# A nanobody against a clostridial MarR-family regulator

The binder covers a largely helical surface of its target, a MarR-family transcriptional regulator from Clostridia, where charged and hydrophobic side chains lie beside short loops.

Target: MEDRDLSIMLLKNIHVFHSIVKVIVSERNESRILTERQFFALKKMAEIDKMELKNLSKVLHVSTSSLCILLNKLVEQGYVYREEDKKDRRNTFYGITEKGSEVLEIEKADILKIINKKIELIDEDKREDLYKALDLVFDTLIGTLNN

Starting nanobody: QVQLVESGGGLVQAGGSLRLSCAASGRTSNIYAMGWFRQAQGKEREFVATIRVNNGRTYYTNSVKGRFTISRDDATNTVYLQMNSLKPEDTAIYYCAAVPLAFVGNLYKPETYIYWGQGTQVTVSS

Predicted complex (target, then binder):
Amino acid sequence: MEDRDLSIMLLKNIHVFHSIVKVIVSERNESRILTERQFFALKKMAEIDKMELKNLSKVLHVSTSSLCILLNKLVEQGYVYREEDKKDRRNTFYGITEKGSEVLEIEKADILKIINKKIELIDEDKREDLYKALDLVFDTLIGTLNN
Amino acid sequence: QVQLVESGGGLVQAGGSLRLSCAASGRTSNIYAMGWFRQAQGKEREFVATIRVNNGRTYYTNSVKGRFTISRDDATNTVYLQMNSLKPEDTAIYYCAAVPLAFVGNLYKPETYIYWGQGTQVTVSS
Repeated sequence: MEDRDLSIMLLKNIHVFHSIVKVIVSERNESRILTERQFFALKKMAEIDKMELKNLSKVLHVSTSSLCILLNKLVEQGYVYREEDKKDRRNTFYGITEKGSEVLEIEKADILKIINKKIELIDEDKREDLYKALDLVFDTLIGTLNN
Repeated sequence: QVQLVESGGGLVQAGGSLRLSCAASGRTSNIYAMGWFRQAQGKEREFVATIRVNNGRTYYTNSVKGRFTISRDDATNTVYLQMNSLKPEDTAIYYCAAVPLAFVGNLYKPETYIYWGQGTQVTVSS
């Protein structure tokens, strides 16, 4: 088992998770308000205070140039605000707006509906085992494979 | 927004013990992990220990295993670091840190942690 096999099993699971993401994206296509990049940016920004572009780039792991383009679009849509520091005009802060938080919750609810329908197809007695397995994978890999 | 407040630092002789506390307040329901880093004078901030909120799993740097114990009280959102068998090289400012759910990453890296306390000084004399 181990020697064939942990690496192959990991690759298989990566493929399966990609397939699940593709299904979610496909089922949301008509109802989607946010791009995937916008969704993940707002999701993170909802859990922090306003932040300067440079620091936000660091915590989001996105280049400053890419983030600037993304944030400008989100500001245009009313989901993010930008605020100049009156003491130092070079400092611009970005934060999620109330409208951005509302659209984020709508999008999260849509994603969860799709996932919950798939969970309903799983035998009740397997759900606990699946939860434990996913938690083990998460705990084991977060410190070793994510950097 | 989350605020972290450390306490329990001080001066102690080598071989002694201290217990650090870190109280979290604010929007703490989204905190995934809480832990401790330390920074000795002239050195970079280094990982000490972290505990996961939902399952209590703990992570330690090698140099403190067997001597330090991290624990958490769910009712008070407080994390403790019990430090036993202290050595002069444990002297540092100890910082509490926390990771929100959206920012899950490598728990051994300070870059993963979004919220930080002000720090509490621990000094171990020979």

Structures and outcomes here are predictions, with no experiments behind them. Numbering is sequential along each chain, not an antibody scheme. Substitutions are always in the binder, and each trial modifies the running best and is compared with it.

## Trial 1: F103→D

Q: Is F103→D likely to harm binding?

A: Yes, predicted binding is far worse. In CDR3, F103 rests against target K44, I48 and V59. Aspartate yields no reliable pose, probably because a small, charged group suits this hydrophobic patch poorly.

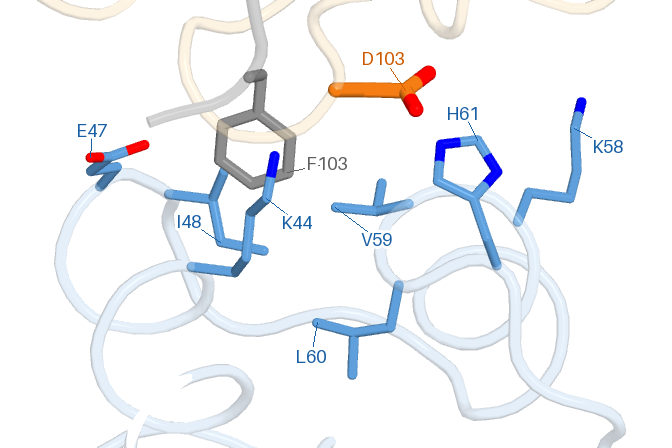
F103→D near target K44, I48 and V59, with the old side chain gray, the new one orange and target residues blue. Each close-up shows one of several predicted models, with close polar atoms joined by dashes; the description keeps to bonds found in a majority of the models.

## Trial 2: F103→Y

Q: How does F103→Y fare against the target?

A: It fares worse in prediction. Tyrosine keeps the packing and hydrogen-bonds to target K44's backbone, but binder N55 loses its bond to target D139. The hydroxyl may be costly to bury.

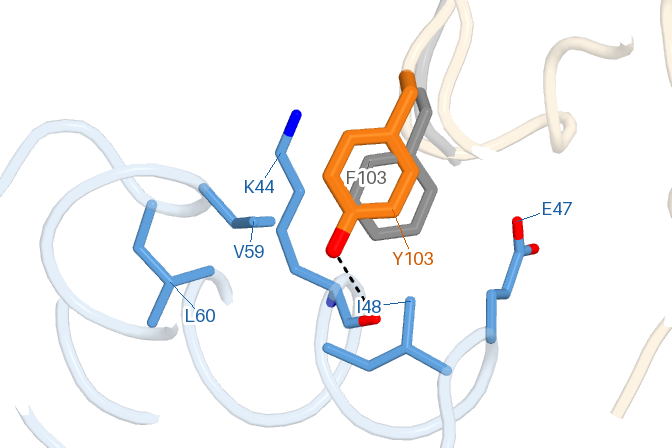
F103→Y with target K44, I48 and V59.

## Trial 3: L101→K

Q: Does L101→K make a stronger binder or a weaker one?

A: A stronger one, as modelled, and it becomes the running best. This CDR3 position keeps its backbone hydrogen bond to target E47, while binder R57 gains a salt bridge to target D135. Lysine may complement the nearby acid, though it forms no salt bridge itself.

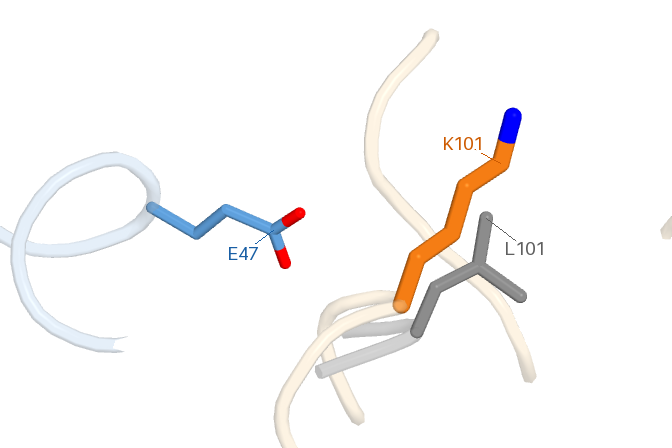
L101→K with target E47.

## Trial 4: N30→I

Q: What would you expect from N30→I?

A: Expect stronger binding, probably; the substitution carries forward. Both residues lean on target E47 from CDR1. Isoleucine may suit glutamate's carbon stem better, but the contacts show no clear cause.

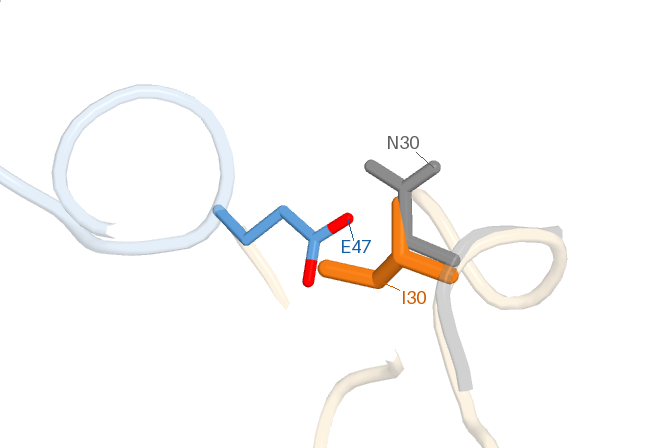
N30→I with target E47.

## Trial 5: K101→L and A102→G

Q: Is K101→L with A102→G neutral for binding?

A: No, it is predicted to be highly detrimental. Leucine loses the backbone bond to target E47. Glycine makes backbone bonds but gives up alanine's packing against target K43, K44 and E47, and may loosen CDR3. Their effects cannot be separated here.

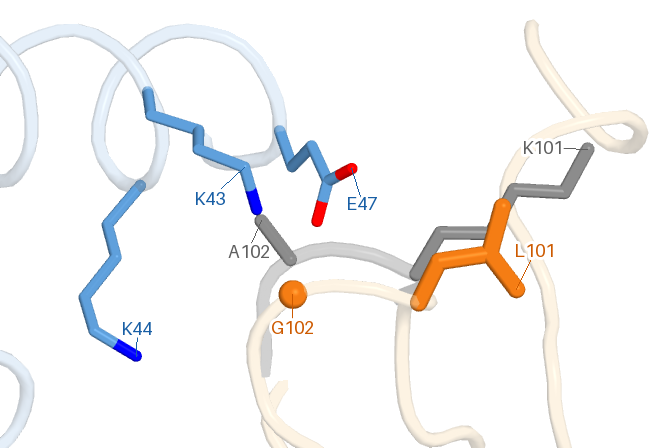
K101→L and A102→G with target K43, K44 and E47.

## Trial 6: R57→Y and L107→T

Q: Is R57→Y with L107→T an upgrade?

A: No, a predicted sidegrade, so the running best stands. In CDR2, tyrosine still touches target D139 but cannot replace arginine's salt bridges to D135 and D139. In CDR3, threonine only grazes target I142, where leucine packed. New hydrogen bonds from binder N55 and N106 may compensate.

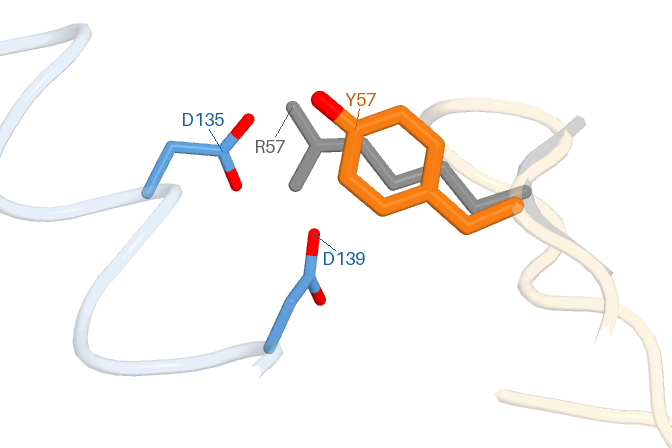
R57→Y with target D135 and D139.

## Trial 7: A102→W and V104→L

Q: Are A102→W and V104→L together likely to be harmful?

A: Yes, likely very harmful. No dependable pose emerges. Alanine fits against target K43, K44 and E47, and valine against F138 and I142. Either larger replacement could crowd its site.

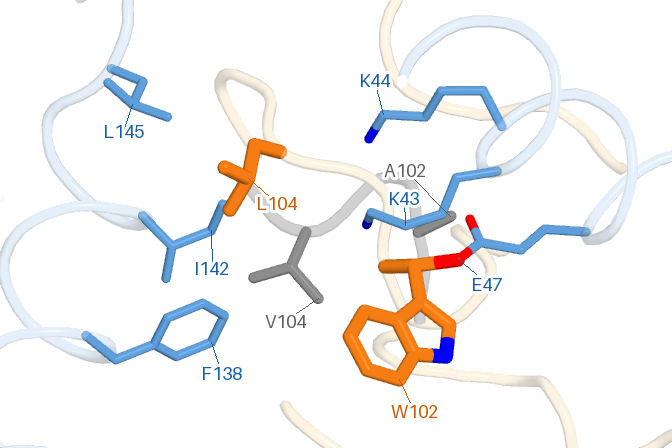
A102→W and V104→L near target K43, K44, E47, F138 and I142.

## Trial 8: G105→W

Q: How does G105→W compare with the running best?

A: It is computed to fare worse. Glycine in CDR3 skims target I142 and N146. Tryptophan packs on N146 and adds a backbone bond, but binder N106 stops packing against target G143, suggesting that the bulk disturbs the loop.

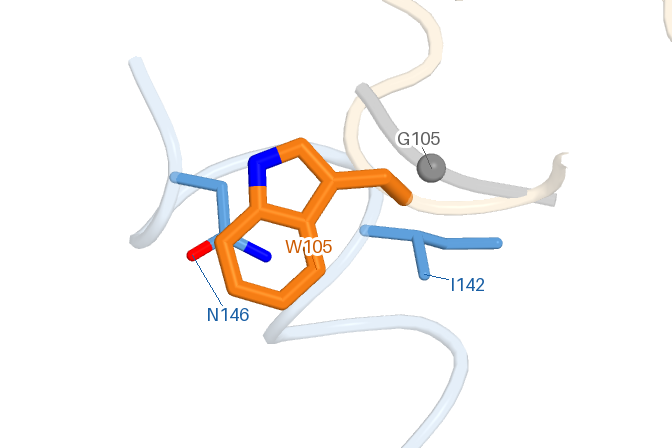
G105→W with target I142 and N146.

## Trial 9: F103→L and Y108→S

Q: Is the F103→L, Y108→S variant stronger or weaker?

A: Much weaker, by prediction. Leucine keeps target I48 and V59 but loses K44, and serine drops tyrosine's contact with target G143. The binder shifts, breaking its K101 backbone bond to target E47. Either smaller side chain could contribute.

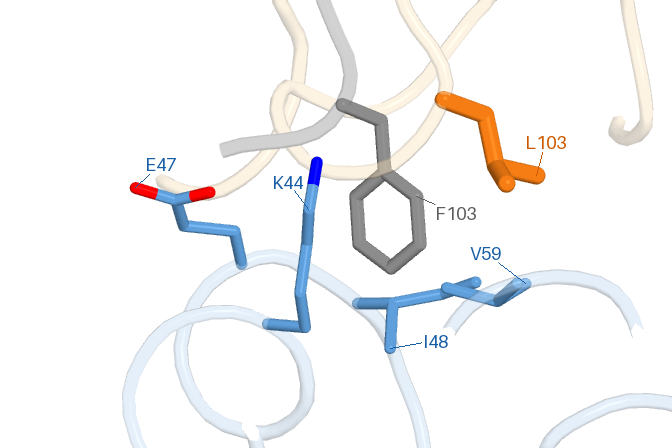
F103→L with target K44, I48 and V59.

## Trial 10: K109→R

Q: What would you expect if K109→R were applied?

A: Expect roughly unchanged binding; it is not kept. Lysine in CDR3 brushes target N147, whereas arginine hydrogen-bonds to N146. A bond at the interface edge may be worth little in competition with water.

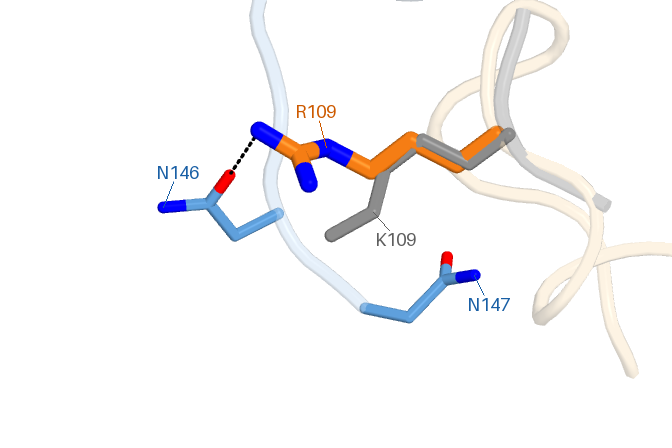
K109→R with target N146 and N147.

## Trial 11: R57→Q and Y108→T

Q: Is R57→Q with Y108→T a neutral change?

A: No, modelled binding falls sharply. Glutamine offers a hydrogen bond to target D139 in place of salt bridges, and threonine loses target G143. Since trial 6 tolerates losing arginine, charge alone is an incomplete explanation.

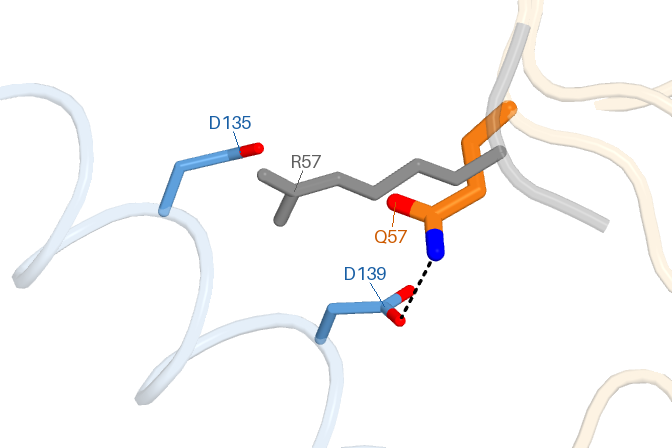
R57→Q with target D135 and D139.

## Trial 12: A102→S

Q: Is A102→S an upgrade?

A: More of a sidegrade in prediction, and it is not kept. Serine still packs against target K43 and K44, adding hydrogen bonds to K43's backbone and to E47. Staying small probably preserves the fit.

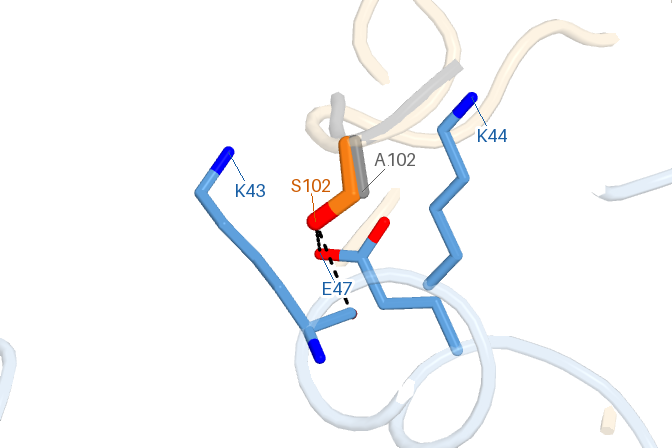
A102→S with target K43, K44 and E47.

## Trial 13: F103→Y

Q: Is F103→Y likely to harm the present running best?

A: Yes, predicted binding drops greatly. Phenylalanine's seat on target K44, I48 and V59 gives way to an uncertain pose. The hydroxyl again seems unwelcome, though the contacts do not explain the larger penalty.

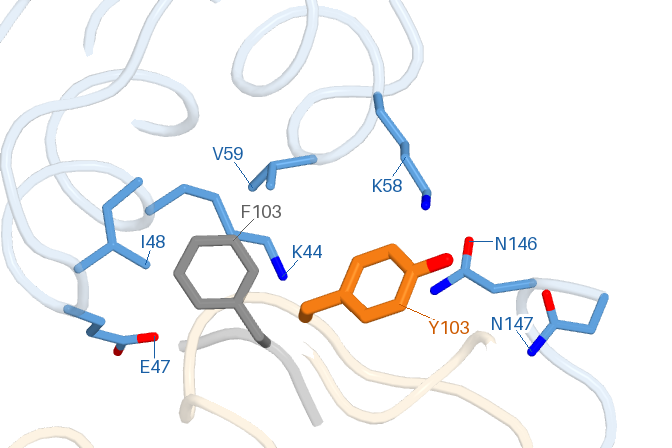
F103→Y near target K44, I48 and V59.

## Trial 14: Y32→V and L107→T

Q: How does Y32→V with L107→T fare?

A: Worse, as computed. Valine in CDR1 loses tyrosine's packing against target F138 and I142, and threonine also retreats from I142. Together they may leave this hydrophobic patch poorly covered.

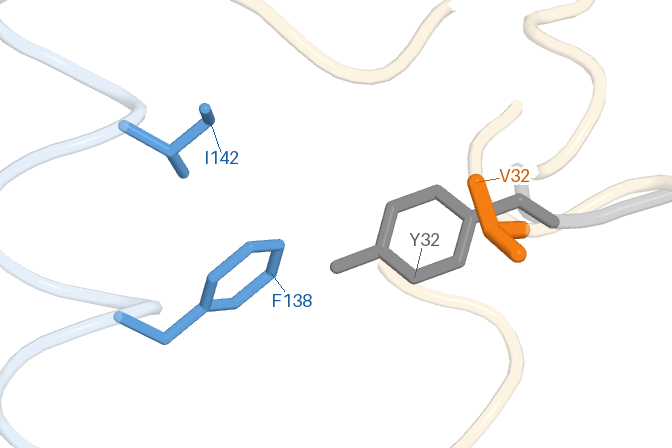
Y32→V with target F138 and I142.

## Trial 15: Y108→N and Y115→W

Q: Does Y108→N with Y115→W give a stronger binder or a weaker one?

A: A weaker one, in the model. Asparagine loses target G143, while tryptophan, late in CDR3, loses tyrosine's hydrogen bond to target E47's backbone. The missing hydroxyl may matter, but neither substitution is isolated.

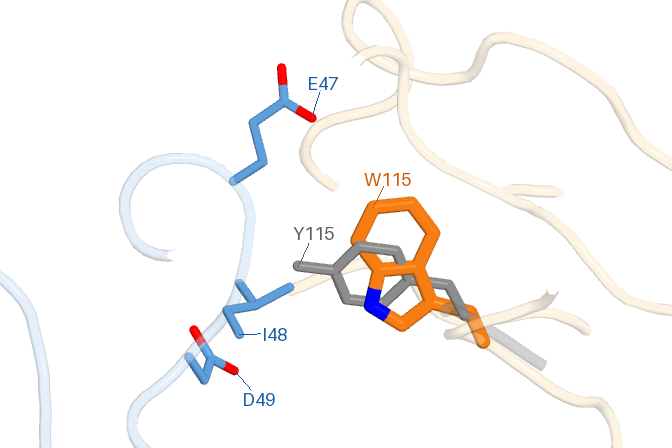
Y115→W with target E47, I48 and D49.

## Trial 16: F103→Q and V104→N

Q: What would you expect from F103→Q with V104→N?

A: Expect much weaker binding, likely. The model finds no convincing pose. Polar amides probably make poor replacements for side chains that cover target I48, V59, F138 and I142.

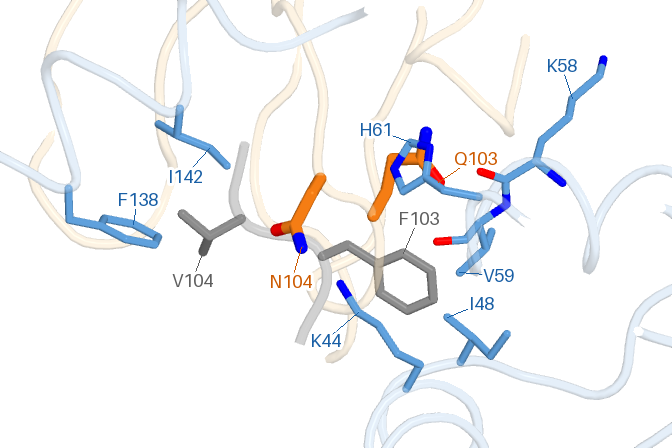
F103→Q and V104→N near target I48, V59, F138 and I142.

## Trial 17: Y108→E and K109→R

Q: Is Y108→E with K109→R neutral for binding?

A: No, it is predicted to be beneficial, and both carry forward. Glutamate loses target G143 and makes no lasting target contact, while arginine packs against target N146. K109→R alone is neutral, which points to glutamate or the combination, though the contacts leave the reason unclear. Losing G143 therefore cannot by itself explain the earlier results at binder position 108.

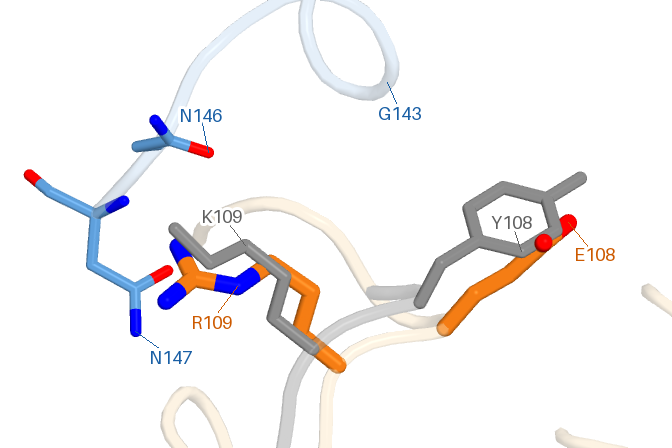
Y108→E and K109→R with target G143, N146 and N147.

## Trial 18: N55→Q

Q: Is N55→Q an upgrade?

A: No, a large predicted downgrade. Both amides hydrogen-bond to target D135 from CDR2, so the contacts do not explain it. The longer side chain may fit the loop poorly.

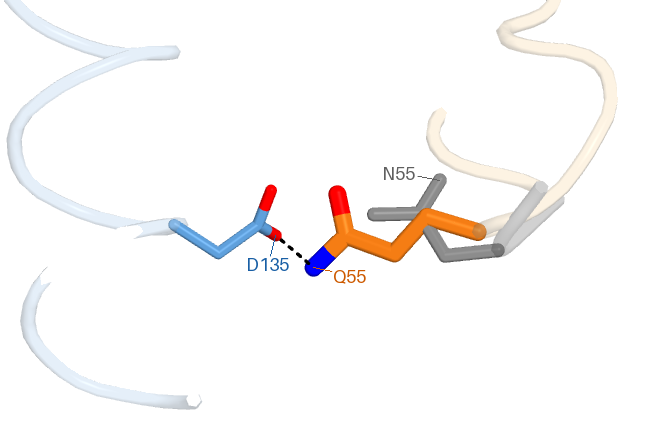
N55→Q with target D135.

## The overall best

The design from trial 17 carries N30→I, L101→K, Y108→E and K109→R. Its interface is confidently modelled, and its predicted binding is far better than the starting nanobody's.

Final nanobody: QVQLVESGGGLVQAGGSLRLSCAASGRTSIIYAMGWFRQAQGKEREFVATIRVNNGRTYYTNSVKGRFTISRDDATNTVYLQMNSLKPEDTAIYYCAAVPKAFVGNLERPETYIYWGQGTQVTVSS

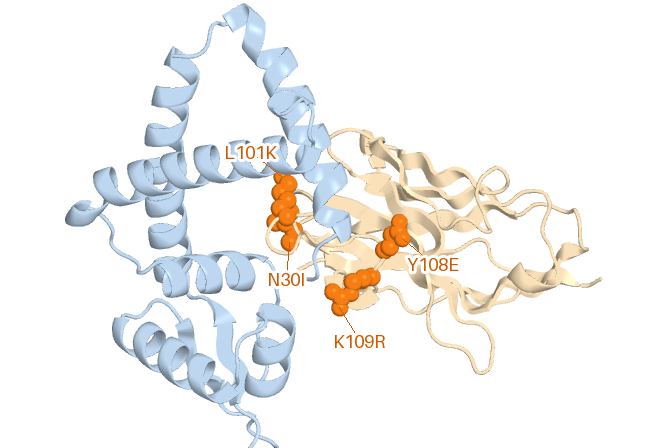
The final complex, with the target pale blue, the binder pale orange and side chains that differ from the start as orange spheres.

## What this target wants

The predictions favor a CDR3 tip with a small residue at 102 (alanine or serine) against target K43, K44 and E47, and phenylalanine at 103 against target K44, I48 and V59. Valine at 104 covers target F138 and I142, though it is never varied alone.

Around target E47, they favor binder I30 and K101, with binder Y115 supplying a hydrogen bond to the target backbone. Target D135 and D139 are met by CDR2's basic and polar R52, N55, R57 and Y59; asparagine is preferred at 55, while arginine at 57 appears replaceable in some settings. Near the target's C-terminus, binder E108 and R109 are favored together.

The predictions argue against aspartate or tyrosine at binder position 103, tryptophan at 105 and glutamine at 55. Paired substitutions also warn against enlarging 102 and 104 or making 103 and 104 polar. An added hydrogen bond alone is no assurance of better predicted binding.